Designing a nanobody against a DUF2256 domain-containing protein

The target is a DUF2256 domain-containing protein from Xanthomonadales, or possibly one domain of it.

Target sequence: MAEPEIYCPLCAWRPLGSSRWLCSRRMGGCGTQWNTFWTGGVCPGCGYRWEITACLACRKFSLHRDWYHWPEPQTQGEQQEQELETSSH

Starting nanobody: QVQLVESGGGLVQPGGSLRLSCAASGRTSSNYADNWVRQPPGKGLEWVSGIDSKDGITTYADSVEGRFTIIRDNDKKMVYLQMTSLKTEDTAVYYCARTDSDENRSDYEGQGTQVTVSS

Backbone model:
Amino acid sequence: MAEPEIYCPLCAWRPLGSSRWLCSRRMGGCGTQWNTFWTGGVCPGCGYRWEITACLACRKFSLHRDWYHWPEPQTQGEQQEQELETSSH
Amino acid sequence: QVQLVESGGGLVQPGGSLRLSCAASGRTSSNYADNWVRQPPGKGLEWVSGIDSKDGITTYADSVEGRFTIIRDNDKKMVYLQMTSLKTEDTAVYYCARTDSDENRSDYEGQGTQVTVSS
Repeated sequence: MAEPEIYCPLCAWRPLGSSRWLCSRRMGGCGTQWNTFWTGGVCPGCGYRWEITACLACRKFSLHRDWYHWPEPQTQGEQQEQELETSSH
Repeated sequence: QVQLVESGGGLVQPGGSLRLSCAASGRTSSNYADNWVRQPPGKGLEWVSGIDSKDGITTYADSVEGRFTIIRDNDKKMVYLQMTSLKTEDTAVYYCARTDSDENRSDYEGQGTQVTVSS
């Protein structure tokens, strides 16, 4: 568990090494294109910290930090198997 | 290539309502999502809400859930943000943004619309 897995928290899409995000000028950015996961969301062109990240597959924004998934001890009681079906909360 | 223009901002009192509009023009792909993001004075960008072009699934930040509703009208090429129960903390410049997976990037085209919530 030394390294996190990186994937969209909403649809599980895994970025490619060739994936690029844009530091948009109309939102205060500088136009640099880069893989946002190389820098933890920080634009290398201007230093702007992007706290949200658009998924290039499902096209939704989510918090950049939610893309990092570390393995943790399994909590088998929630694996449910099955208990969910009464699913109201 | 896709141009998004926001409008509908203004000055409102706390507890008031306002509807923002986002008009899309220019060329677009069939696979995209539209989002509202905002930038409060002196702070970074905060995602507000999103809607998928194909299945229409909507999502909301916790801070606006229950008060804001995102709506898409595909025939008019419009996306709206209906805001109710506005708070001073909602003061920000609001932008609409489109993610387009055919280009493997996210583009933002508008200059934003100012919402000010103040008594």

The target site spans strands and loops, mixing hydrophobic residues (Leu22, Met27, Trp50, Ile52, Leu56, Phe61) with basic ones (Arg20, Arg26, Arg59, Lys60). Numbering is sequential along each chain, and all edits are in the binder. Every structure and binding outcome here is computed, not measured.

Can you tell me if valine in place of Asn35, with leucine in place of Tyr108, compromises binding?

Prediction: Yes, binding is compromised. Neither the start nor this variant has a reliable pose, so contacts cannot tell us why.

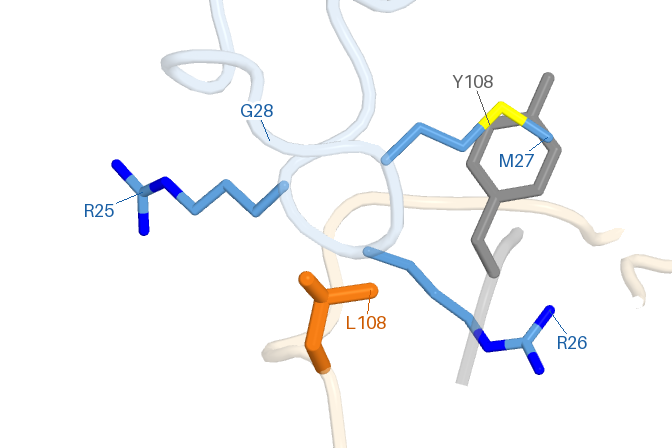
Leucine (orange) in place of Tyr108 (gray) near target Arg26 and Met27 (blue), with the old binder laid onto the new pose. These views use one predicted model apiece and draw its polar contacts as dashes; the text counts only contacts that most of the models share.

What outcome do you expect from arginine in place of Asp100?

Prediction: Likely comparable to the start, which we keep. Reversing this charge leaves the binder's placement uncertain.

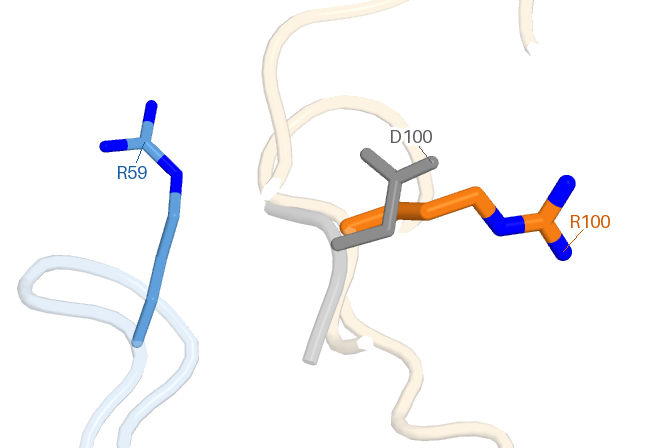
Arginine in place of Asp100, with target Arg59.

Is the binder improved by threonine in place of Ala33, glutamate in place of Ser101, aspartate in place of Asn104 and leucine in place of Arg105?

Prediction: It appears so, greatly, and all four carry forward. A credible pose emerges, with Thr33 hydrogen-bonding to and resting against target Arg59. Glu101 grazes target Leu56 and Arg59, Asp104 grazes target Arg20 and Leu56, and Leu105 finds no consistent partner. Added negative charge plausibly suits this basic site, but the round isolates no single edit.

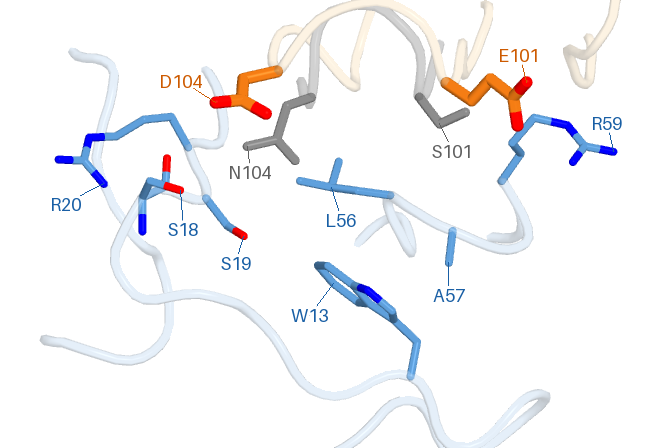
Aspartate in place of Asn104 and glutamate in place of Ser101, with target Arg20, Leu56 and Arg59.

Does aspartate in place of Asn31 improve binding?

Prediction: No, it makes binding worse. A hydrogen bond to target Arg59 becomes a salt bridge, and binder Leu45 gains contact with target Tyr48. These apparent gains don't explain the decline.

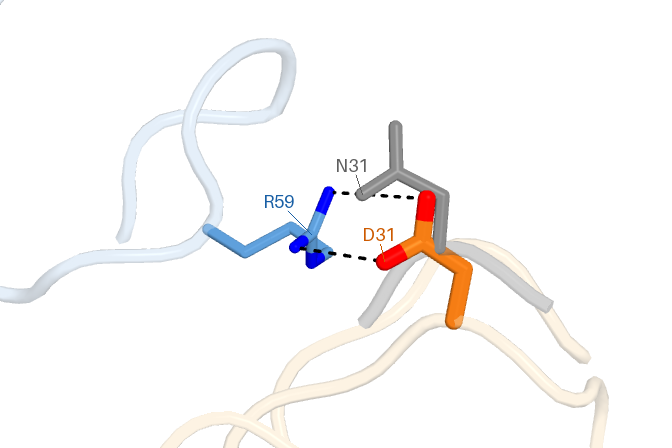
Aspartate in place of Asn31, with target Arg59.

Can you tell me if aspartate in place of Asn31, with alanine in place of Thr33, compromises binding?

Prediction: Yes, severely. Both original residues hydrogen-bond to target Arg59, and without them the pose becomes unreliable. The aspartate alone costs less, suggesting that threonine's hydroxyl or bulk matters.

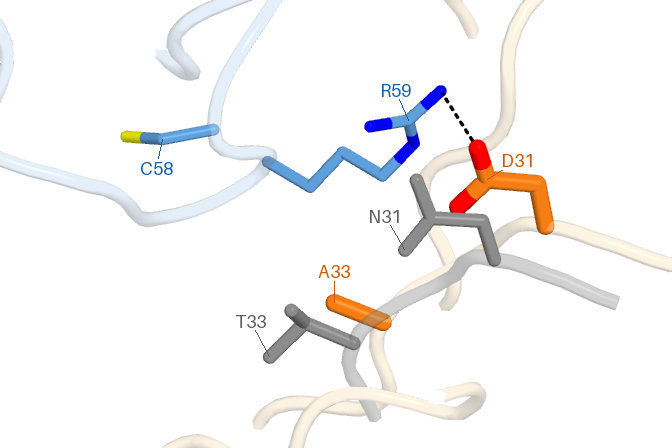
Alanine in place of Thr33 and aspartate in place of Asn31, with target Cys58 and Arg59.

What do you expect from isoleucine in place of Asp104 and serine in place of Leu105?

Prediction: Likely impaired binding relative to the best design so far. Ile104 still brushes target Arg20 but leaves Leu56, while Ser105 skims target Leu22. Binder Tyr95 loses its hydrogen bond to the target's Arg26 backbone, so the effect may spread beyond the edited loop.

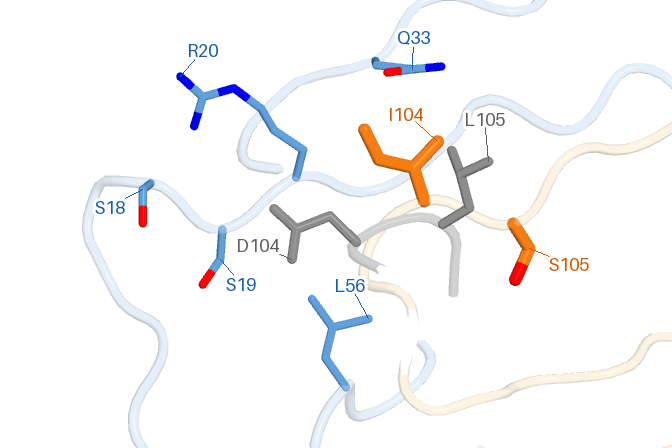
Isoleucine in place of Asp104 and serine in place of Leu105, with target Arg20 and Leu56.

Is the binder improved by aspartate in place of Glu101 and threonine in place of Asp104?

Prediction: It appears not; binding worsens. The shorter acid keeps its faint contacts, and Thr104 trades light contact with target Arg20 and Leu56 for packing against target Trp21. Neither change clearly explains the loss.

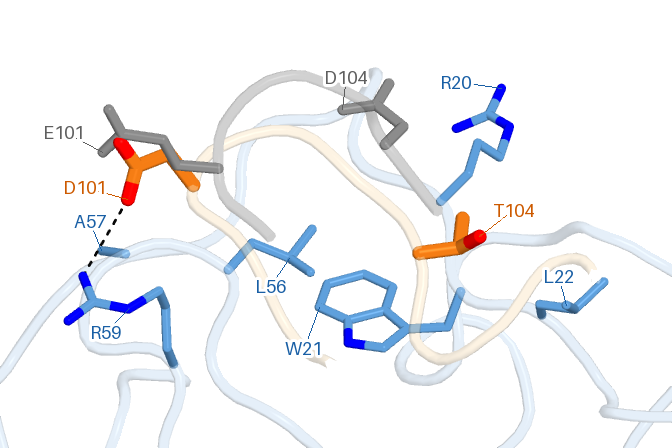
Threonine in place of Asp104 and aspartate in place of Glu101 near target Trp21 and Arg59, with the old binder laid onto the new pose.

Does serine in place of Asp100 improve binding?

Prediction: Yes, and this becomes the best design so far. Aspartate only grazes target Arg59; serine grazes it and target Leu56. Perhaps an acid here sheds water without earning a salt bridge, a cost that neutral serine reduces.

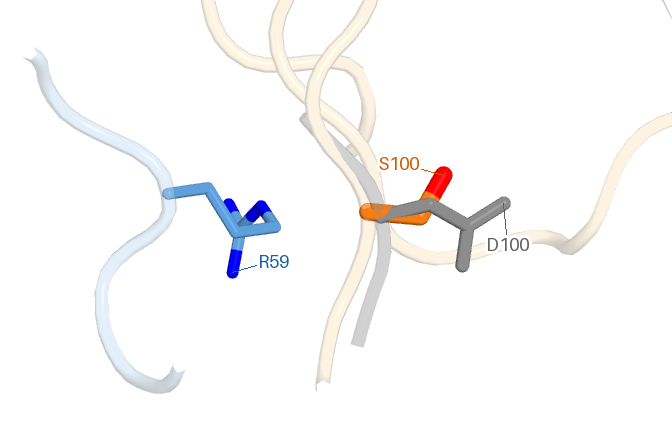
Serine in place of Asp100, with target Arg59.

Can you tell me if serine in place of Asp102, with lysine in place of Ser106, compromises binding?

Prediction: Yes, it does. Position 102 loses its backbone-to-backbone hydrogen bond with target Leu56, while the previously unengaged position 106 merely brushes target Leu22. Binder Asp104 loses a hydrogen bond to that leucine's backbone, and binder Leu105 moves from target Met27 and Phe61 to Arg20 and Gln33. The loop seems to settle less favorably.

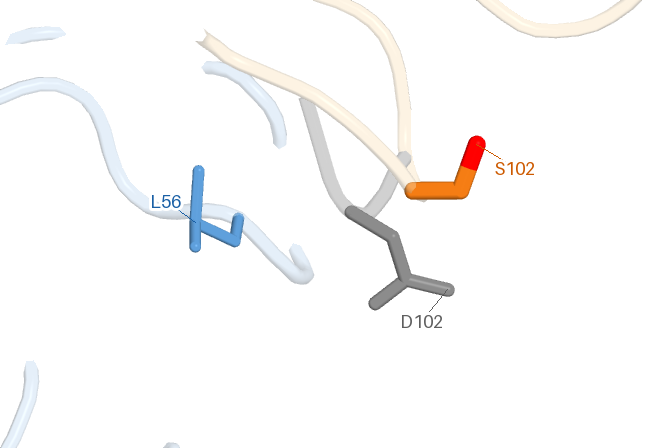
Serine in place of Asp102, with target Leu56.

What do you expect from tryptophan in place of Asn31, tyrosine in place of Asn35, glutamate in place of Asp52 and glutamine in place of Asp107?

Prediction: Likely much weaker binding, with no dependable pose. Beforehand, Asn31 skims target Arg59, Asp52 forms a salt bridge with it, Asn35 lies against target Phe61, and Asp107 hydrogen-bonds to target Ser24 and the backbone of Arg25 and Arg26. Every replacement is larger, so crowding is plausible.

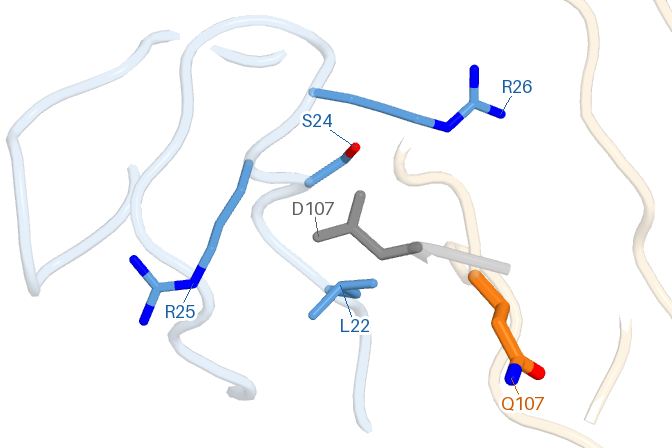
Glutamine in place of Asp107 near target Ser24, Arg25 and Arg26, with the variant laid onto the earlier pose.

Is the binder improved by glutamate in place of Ile57 and tyrosine in place of Ser100?

Prediction: It appears so, and both carry forward. Ile57 has no regular partner, whereas Glu57 forms a salt bridge with target Lys60. Tyr100 keeps serine's light contacts. Binder Glu101 gains packing and a salt bridge with target Arg59, though binder Asp107 stops packing against target Arg25. Charge pairing probably helps, but we cannot separate the edits.

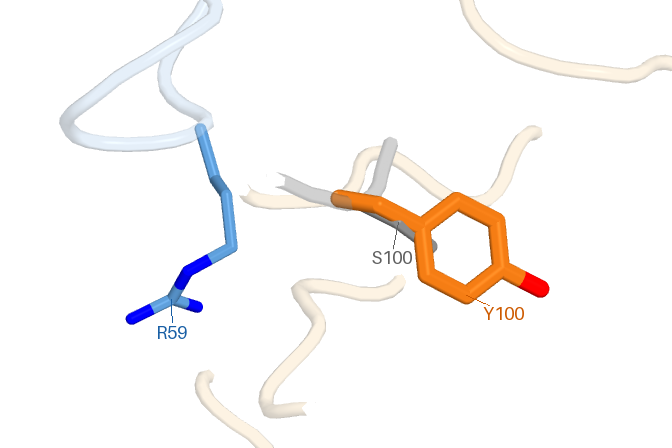
Tyrosine in place of Ser100, with target Arg59.

Does lysine in place of Thr99, with leucine in place of Asp104, improve binding?

Prediction: No, it makes binding far worse, and the pose becomes uncertain. Thr99 hydrogen-bonds to the target's Arg59 backbone and nestles against Arg59 and Phe61, while Asp104 makes only glancing contacts. A long, positive lysine may fit poorly beside that arginine.

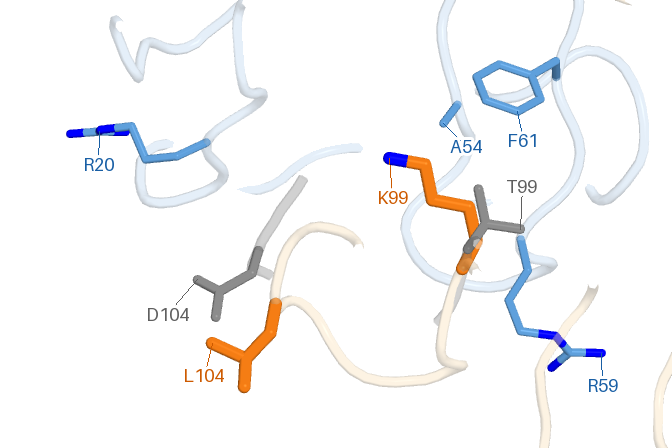
Lysine in place of Thr99 and leucine in place of Asp104, with target Arg20, Arg59 and Phe61.

Can you tell me if aspartate in place of Asn31 compromises binding in the present design?

Prediction: No, binding is essentially intact, though Asn31 stays. Either residue only skims target Arg59. Asparagine now has no hydrogen bond to lose, which may be why the same edit fares differently.

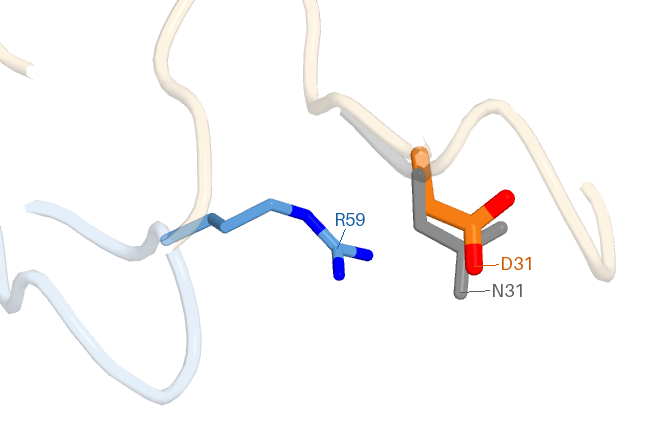
Aspartate in place of Asn31, with target Arg59.

What do you expect from threonine in place of Asp52, isoleucine in place of Thr59, phenylalanine in place of Tyr100 and arginine in place of Glu101?

Prediction: Likely severe impairment, without a trustworthy pose. Binder Thr59 and Tyr100 make little or no contact, but both acids form salt bridges with target Arg59. Removing them and adding a positive charge may turn attraction into repulsion.

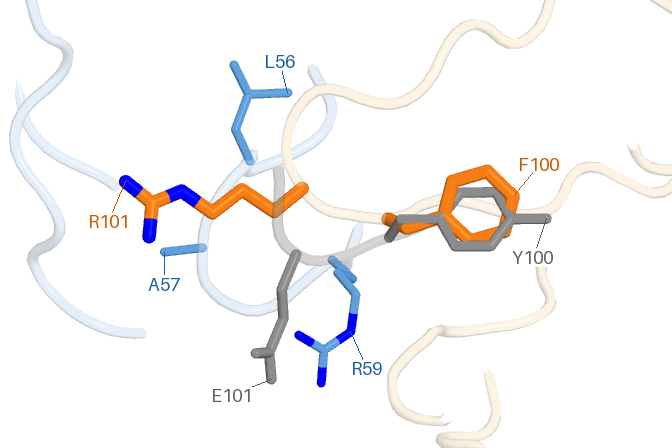
Arginine in place of Glu101 and phenylalanine in place of Tyr100, with target Leu56 and Arg59.

Is the binder improved by aspartate in place of Asn31, serine in place of Glu101, phenylalanine in place of Leu105 and valine in place of Ser106?

Prediction: It appears not; binding worsens sharply. Positions 31, 105 and 106 keep their faint contacts, but serine cannot maintain Glu101's salt bridge to target Arg59. Binder Tyr95 also loses its hydrogen bond to target Arg26. Both losses may contribute.

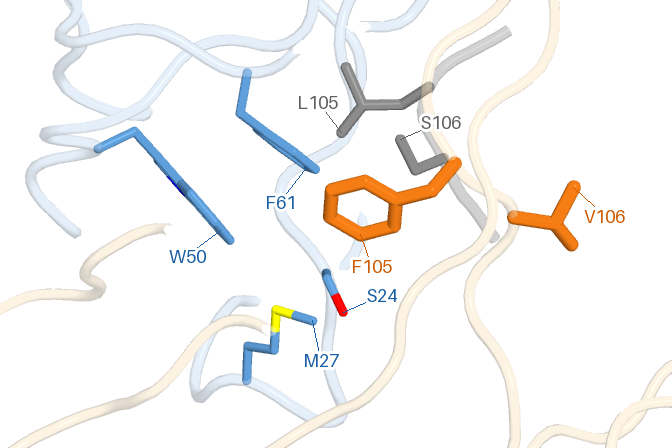
Phenylalanine in place of Leu105 and valine in place of Ser106 near target Met27 and Phe61, with the old binder laid onto the new pose.

Do tyrosine in place of Thr99, aspartate in place of Glu101, tyrosine in place of Asp104 and glutamine in place of Ser106 improve binding?

Prediction: No, binding is far worse, and no convincing pose remains. Asp104 and Ser106 are peripheral, but Thr99 and Glu101 both hold target Arg59. A bulky ring and a shorter acid may disrupt that arrangement.

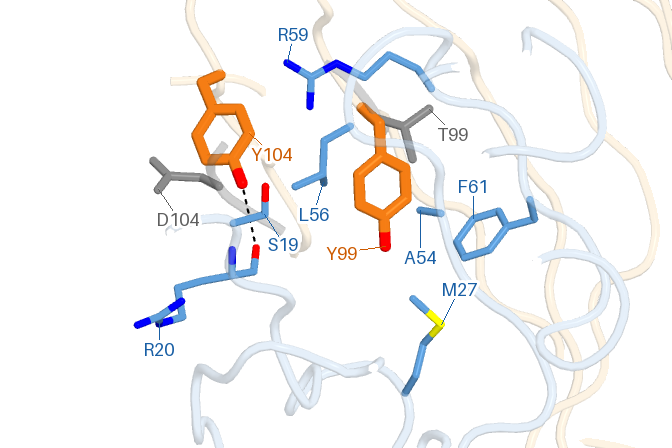
Tyrosines in place of Thr99 and Asp104, with target Arg20, Arg59 and Phe61.

Can you tell me if glutamate in place of Thr33 compromises binding?

Prediction: No, binding is about the same, and Thr33 stays. A hydrogen bond to target Arg59 gives way to packing against it and a salt bridge with target Lys60, apparently an even trade.

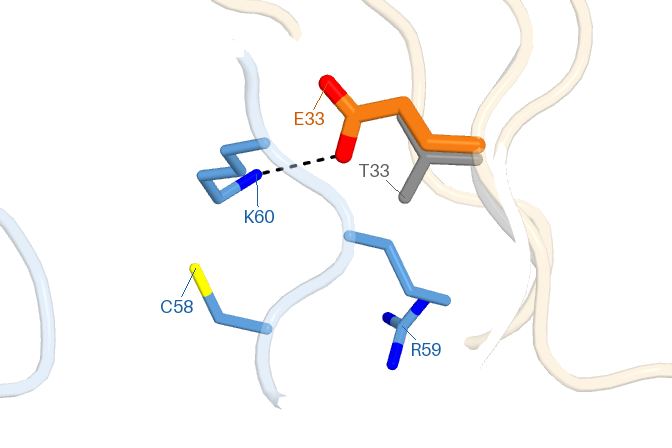
Glutamate in place of Thr33, with target Arg59 and Lys60.

What do you expect from aspartate in place of Tyr100?

Prediction: Likely impaired binding relative to the best design so far. Position 100 keeps its light contacts, but neighboring Glu101 loses its packing and salt bridge with target Arg59, even as binder Asn31 gains a hydrogen bond there. Adjacent acids may interfere with each other, consistent with serine's earlier advantage.

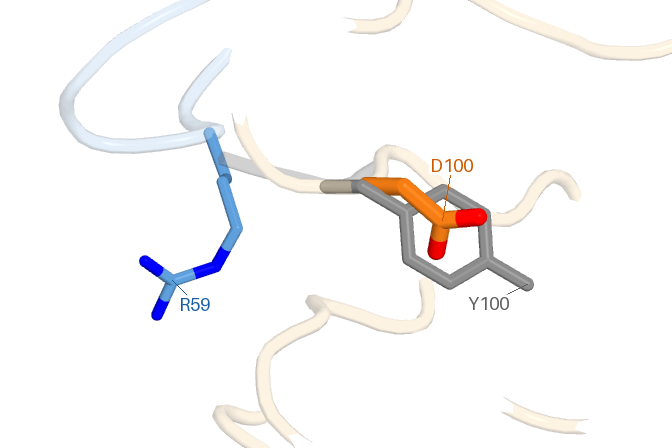
Aspartate in place of Tyr100, with target Arg59.

The best design overall comes from round eleven. It carries Thr33, Glu57, Tyr100, Glu101, Asp104 and Leu105, has a confidently modelled interface, and is predicted to bind far better than the start.

Final nanobody: QVQLVESGGGLVQPGGSLRLSCAASGRTSSNYTDNWVRQPPGKGLEWVSGIDSKDGETTYADSVEGRFTIIRDNDKKMVYLQMTSLKTEDTAVYYCARTYEDEDLSDYEGQGTQVTVSS

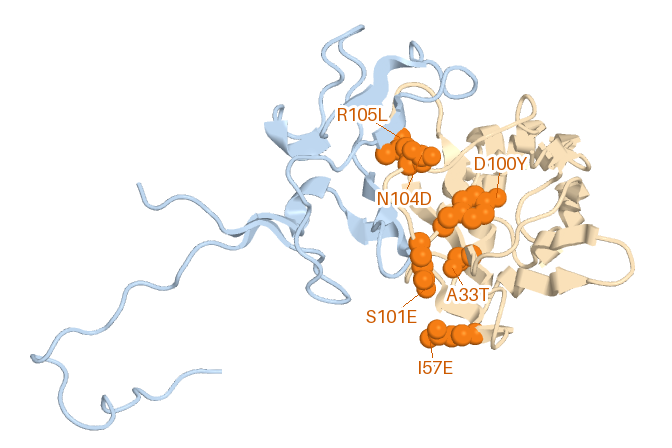
The final complex, with the target pale blue, the binder pale orange and side chains that differ from the start as orange spheres.

So what does this target want? The predictions favor well-placed acids: binder Asp52 and Glu101 for target Arg59, Glu57 for target Lys60, and the unedited Glu6 for target Arg26. Small polar Thr33 and Thr99 also hold target Arg59, with glutamate tolerated at 33, while binder Asp102 and Tyr95 hydrogen-bond to the target's backbone. The binder's hydrophobic Val37, Leu45 and Trp47, never varied, together cover target Met27, Trp50, Ile52 and Phe61.

The predictions favor neutral serine or tyrosine over aspartate at binder position 100, and they discourage alanine at 33. On the weaker evidence of combined edits, they also discourage bulk at 99 and replacing Glu101. Negative charge alone is not enough: aspartate at 31 brings no predicted gain, even when it forms a salt bridge.